The starting design is a nanobody that meets its target, a DUF3630 domain-containing protein from Colwellia, with all three CDR loops and part of its framework. CDR1 and CDR2 lie against the target's W63, Q64 and a helix carrying A94 and E97, while CDR3 reaches from F43 and H44 to the target's tail. All structures and outcomes here come from computation, not experiment. Numbering is sequential along each chain, with no antibody scheme.

Target: MLSKQHTINLISTIDNQITITFNTEWFQEDISTLSQLILSKIFHHQLKEKIIGADRENLRFTWQASEFLLNFDYYSQSCWVNAHDEVSQMTIPALHELLTASSSQ

Starting nanobody: QVQLVETGGGLVQPGGSLKLSCAASGSLGSLLVVGWYRQAPGKQRELVATMVLYPPRISEDSVKGRFTISRDNAKNTVYLQMNSLKPEDTAVYYCNALGRGRVRQEYWGQGTQVTVSS

Predicted starting complex, target first:
């Protein structure tokens, strides 16, 4: 019984922002694992920058020439993806569809 | 399953132009994104142009500036227009697509050789 194993519970898009929830409460030390769980679903992403703050961690990455932020706020237990710029906002629905697909057979 | 077939590669002189085609075996509406990648000998495969097919939009994005991606929905084909070609553009060019739907699916074509030489 692995009490610390996290899985993605729900992925939804609200106001062109992808909200991600996990099956159990998570902490700052879990963020590297959680980010890998999410980013591994994104074919050909490139991680560009990682900013670690007191309560938040932000990972900037590219996918299909668009730029995104993967964000964690551990106090609110929030995880979300938003576009880094206005042009990239148009790609959020495609990224959402990719993230909600199952792994290949 | 979607099959992708690239055509249009060949030998071209520096400064010339070439248009590559990527024909899909099914509707482009079954695809999420299409991209053109290239790989020169001894180098890693790199993205040179990409187009988001779903949801439909008009925007095009060319990573290399001299290359333009476009589509023809009636022919289920995506194109790469390459202008002002240079010897460093010599590579195998691959069409790549990600499928829409419940299962993440990636498709690659077999590649087409582009050689820029005098």
């Amino acid at each position: 019984m692995l009490s610390k194993q996290h899985t993605i519970n729900l992925i939804s898009t609200i106001d062109n922002q992808i909200t991600i929830t996990f099956n159990t409460e998570w902490f700052q030390e879990d963020i590297s694992t959680l980010s890998q769980l999410i980013l591994s679903k994104i074919f050909h992403h490139q991680l560009k920058e990682k900013i670690i703050g007191a309560d938040r961690e932000n990972l900037r990455f590219t996918w299909q020439a668009s730029e995104f932020l993967l964000n964690f706020d551990y106090y609110s237990q929030s995880c979300w993806v938003n576009a880094h710029d206005e042009v990239s906002q148009m790609t959020i629905p495609a990224l959402h569809e990719l993230l909600t697909a199952s792994s290949s057979q | 399953q979607v099959q992708l077939v690239e055509t249009g590669g060949g030998l071209v002189q520096p400064g010339g132009s070439l248009k590559l085609s990527c024909a899909a075996s099914g509707s482009l509406g079954s695809l999420l994104v299409v991209g053109w990648y290239r790989q020169a000998p001894g180098k890693q495969r790199e993205l040179v142009a990409t187009m988001v097919l779903y949801p439909p939009r008009i925007s095009e994005d060319s990573v290399k500036g001299r290359f333009t991606i476009s589509r023809d929905n009636a022919k289920n084909t995506v194109y790469l227009q390459m202008n002002s070609l240079k010897p460093e553009d010599t590579a195998v060019y691959y069409c790549n697509a990600l499928g829409r739907g419940r299962v993440r699916q990636e498709y690659w074509g077999q590649g087409t050789q582009v050689t820029v030489s005098s």

Real talk, are G29S, R57I and R104Q bad news for binding?

Prediction: Yes, binding suffers. In CDR2, I57 loses arginine's contact with the target's M90 and hydrogen bond to T91. In CDR3, the shorter Q104 no longer reaches the target's K41 and F43. Position 29 makes no steady contact either way.

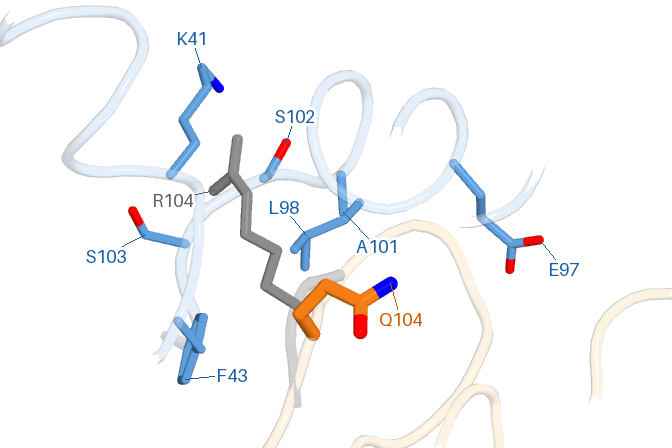
R104Q near the target's K41, F43 and L98, with old side chains gray, new ones orange and target residues blue. These views use one predicted model apiece and draw its polar contacts as dashes; a bond that most other predictions lack is treated as absent in the text.

Does the V103I, R104K mutant bind more tightly than the starting design?

Prediction: No, less tightly. Lysine keeps the charge and still touches the target's F43, but loses arginine's hydrogen bonds to the target's backbone at L98 and A101. Charge alone seems insufficient. I103 also loses contact with the target's S104.

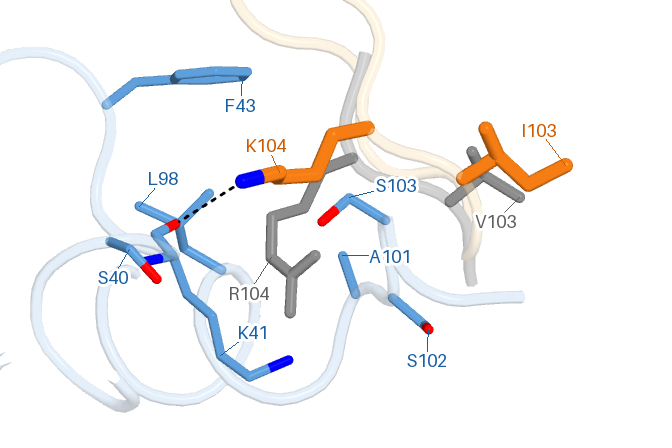
R104K and V103I near the target's K41, F43 and S102.

Do T50N and R100I make the nanobody stickier?

Prediction: No, far less sticky. The mutations replace a threonine that hydrogen-bonds to the target's Q64 and an arginine paired with its E97. The mutant has no reliable modelled position, so neither can be singled out.

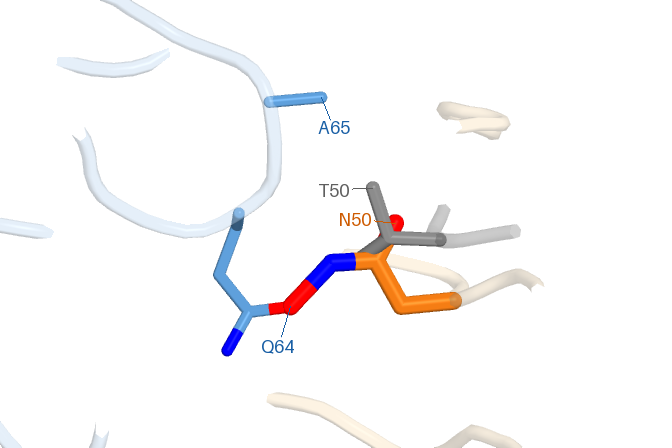
T50N beside the target's Q64 and A65.

Are V103I and Q105S bad news for binding?

Prediction: No, good news: binding rises. I103 keeps valine's contact with the target's S104, the small S105 grazes its F43, and the nanobody's R104 gains a hydrogen bond to the target's K41 backbone. CDR3 may simply settle better. This becomes the best design so far.

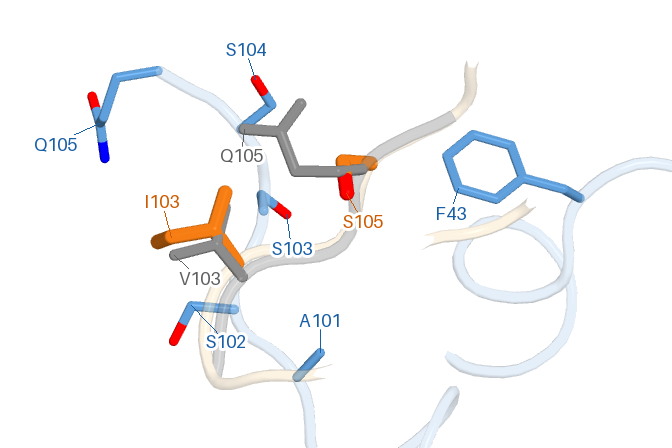
V103I and Q105S near the target's F43 and S104.

Does the R100Y, R102N, S105H mutant bind more tightly than the best design so far?

Prediction: No, far less tightly. Before mutation, R100 pairs with the target's E97 and R102 bonds backbone to backbone with its S102. CDR3 now trades two positive charges away and gains two rings, but the pose is too uncertain to show what matters.

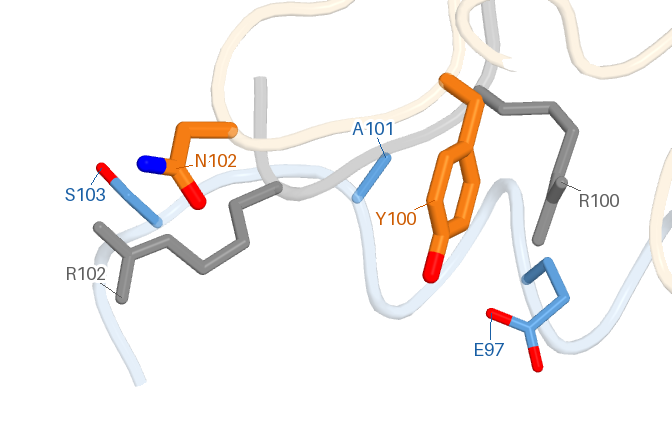
R102N and R100Y near the target's E97 and A101.

Do P55Y, I103V and E106D make the nanobody stickier?

Prediction: Yes, stickier. In CDR2, Y55 rests against the target's M90, where proline touched P93, and nearby V52 gains nonpolar contact with the target's W63 and Q64. The shorter D106 keeps its hydrogen bond to the target's H44, while the restored V103 makes no steady contact. A reseated CDR2 may explain the gain. All three carry forward.

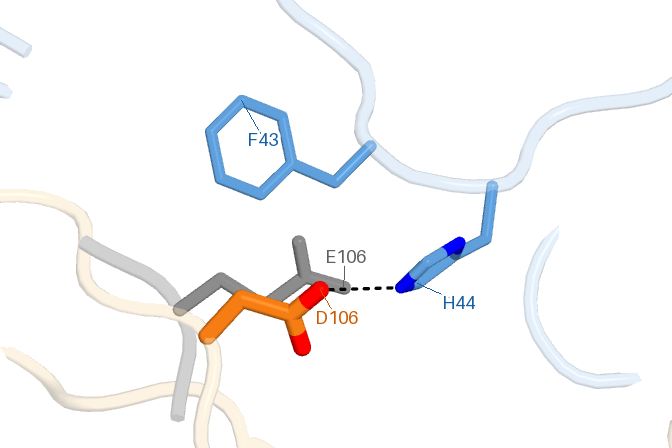
E106D beside the target's F43 and H44.

Are V52T, R57H and R104F bad news for binding?

Prediction: Yes, binding suffers. Polar T52 trades the target's W63, Q64 and T91 for A94. R57, which by now hydrogen-bonds to the target's A65 backbone and S66, gives way to a histidine with no steady contact. F104 touches the target's F43 and L98 but misses A101.

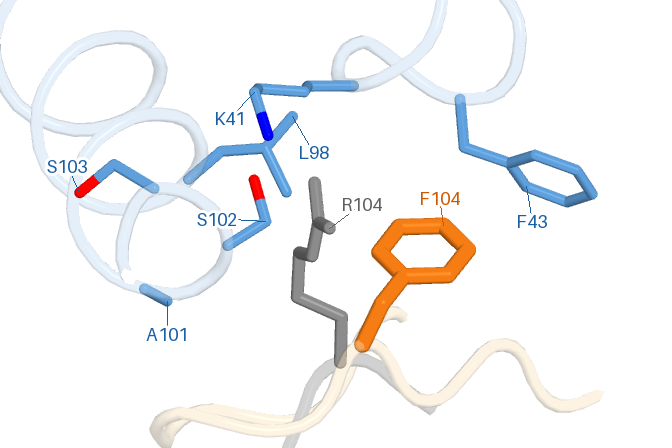
R104F near the target's F43, L98 and A101.

Does the V52Y, S59K, D106R mutant bind more tightly than the best design so far?

Prediction: No, far less tightly. No dependable pose emerges. Tyrosine may be too large for valine's place against the target's W63, and D106R reverses the charge beside its H44. The original S59 only brushes the target's A65.

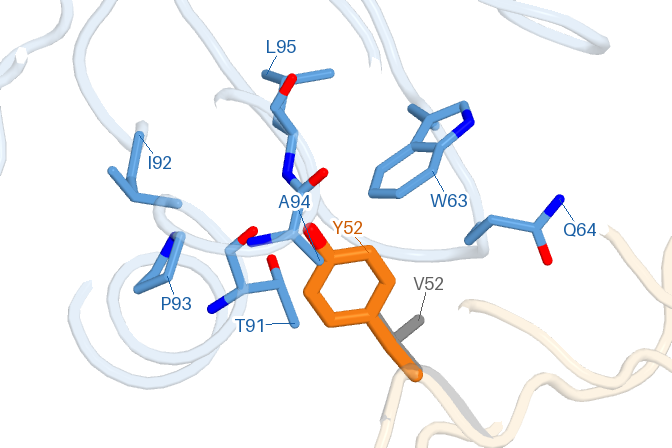
V52Y laid onto the earlier design's pose, near the target's W63, Q64 and T91.

Do I58T, G101S and D106Y make the nanobody stickier?

Prediction: No, less sticky. Y106 lies against the target's F43 and H44 but lacks aspartate's hydrogen bond to H44, which the ring may not make up for. The nanobody's L98 also loses hydrophobic contacts. Positions 58 and 101 stay marginal.

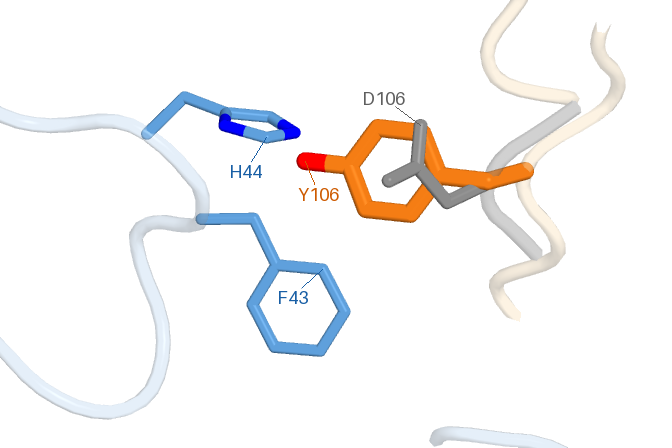
D106Y beside the target's F43 and H44.

Are L32E and T50Q bad news for binding?

Prediction: Yes, binding suffers badly. The mutant cannot be placed with confidence. L32 in CDR1 sits against the target's W63, A94, E97 and L98, so glutamate would put a charge in a largely greasy patch beside another acid. Q50 may also disturb threonine's bond to the target's Q64.

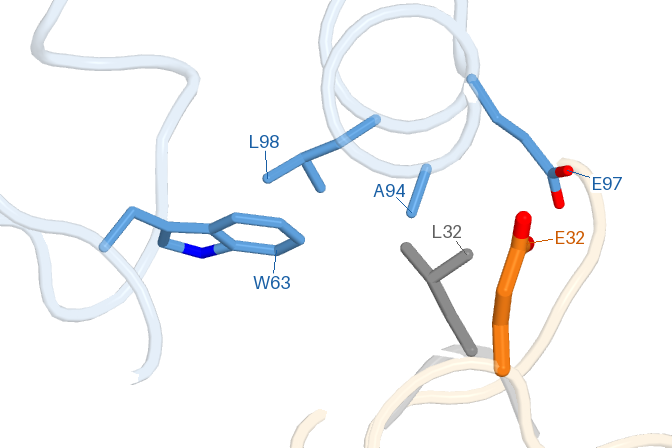
L32E laid onto the earlier design's pose, near the target's W63, A94, E97 and L98.

Does the L32F, R100H, R102L mutant bind more tightly than the best design so far?

Prediction: No, less tightly. F32 holds none of leucine's contacts, suggesting that shape matters here as well as greasiness. H100 replaces the salt bridge to the target's E97 with a hydrogen bond, and L102 loses arginine's light touch on the tail.

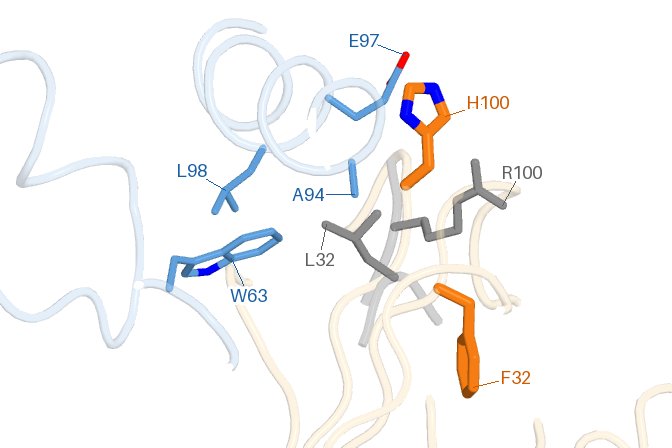
L32F and R100H near the target's W63, A94 and E97.

Do L53I, R100K and R104L make the nanobody stickier?

Prediction: No, less sticky. I53 preserves contact with the target's A94, but K100 only skims its E97. L104 keeps the target's L98 while losing F43 and A101, perhaps for lack of reach.

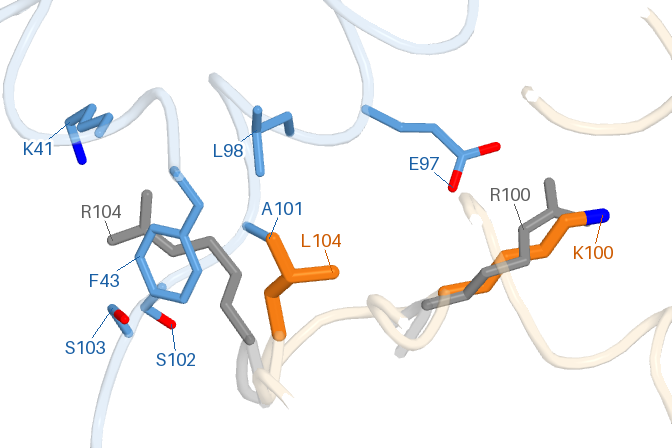
R104L and R100K near the target's F43, E97 and L98.

Is R100A bad news for binding?

Prediction: No, good news: binding rises. Alanine gives up the salt bridge and simply nestles against the target's E97. The nanobody's L98 gains the target's H44 and W63, though it loses the target's L98, and R104 adds a hydrogen bond to the target's L99 backbone. Since isoleucine, tyrosine, histidine and lysine all appeared here in weaker mutants, a small side chain may help CDR3 settle. A100 carries forward.

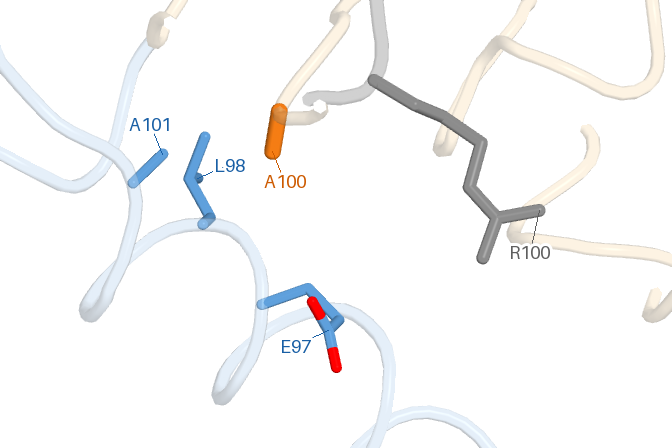
R100A beside the target's E97, L98 and A101.

Does the V52I, G99R, R104Q mutant bind more tightly than the best design so far?

Prediction: No, far less tightly. I52 keeps valine's contacts, but Q104 loses all of arginine's hydrogen bonds to the target's backbone. R99 finds no steady partner and may stiffen CDR3 where glycine allowed a bend.

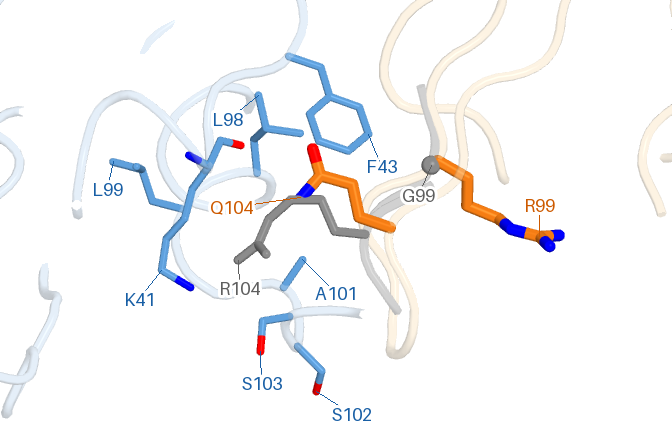
R104Q and G99R near the target's F43, L98 and L99.

Do L32I, L53K and L98I make the nanobody stickier?

Prediction: Yes, stickier. K53 keeps leucine's contact with the target's A94 and adds a salt bridge to E97, a plausible but unisolated source of the gain. I32 retains leucine's contacts, while I98 keeps the target's F43 and loses H44 and W63. All three carry forward.

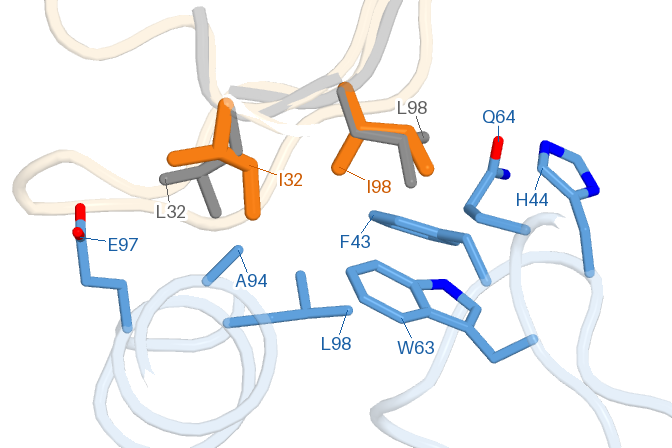
L32I and L98I near the target's F43, W63, A94 and L98.

Are R57N and S105W bad news for binding?

Prediction: Yes, binding suffers. N57 still hydrogen-bonds to the target's A65 backbone but seems too short for S66 and V87. For all its bulk, W105 only grazes the target's F43, as serine did.

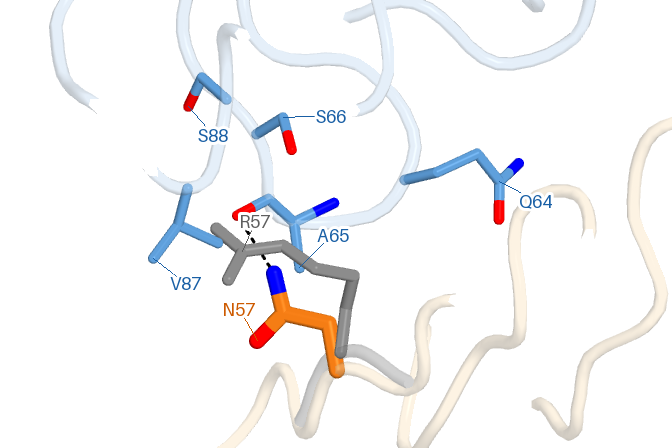
R57N near the target's A65, S66 and V87.

The best design overall carries L32I, L53K, P55Y, L98I, R100A, Q105S and E106D. It is predicted to bind far better than the starting nanobody, with a confidently modelled interface.

Final nanobody: QVQLVETGGGLVQPGGSLKLSCAASGSLGSLIVVGWYRQAPGKQRELVATMVKYYPRISEDSVKGRFTISRDNAKNTVYLQMNSLKPEDTAVYYCNAIGAGRVRSDYWGQGTQVTVSS

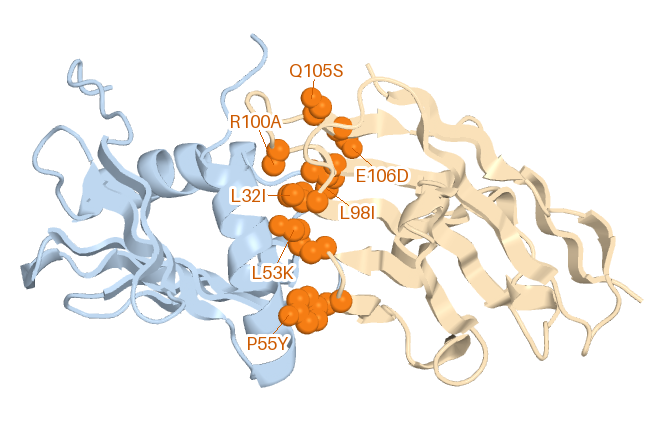
The final complex, with the target pale blue, the nanobody pale orange and side chains that differ from the start as orange spheres.

So what does this target want? The predictions favor modest aliphatic side chains on its nonpolar surfaces: isoleucine or leucine at nanobody position 32 against the helix, at 98 against F43, and valine at 52 against W63. They favor arginines at 57 and 104, whose long side chains both cover surface and hydrogen-bond to the target's backbone. Around the target's E97, they favor lysine at 53 and a small alanine at 100. Threonine at 50 and aspartate at 106 supply hydrogen bonds to the target's Q64 and H44, and tyrosine at 55 covers its M90.

The predictions argue against replacing R57, R104 or T50, putting an acid at 32 or a positive charge at 106, and placing rings at 32, 52 or 100. Only R100A was tested alone, so the other preferences are inferred from combined mutations.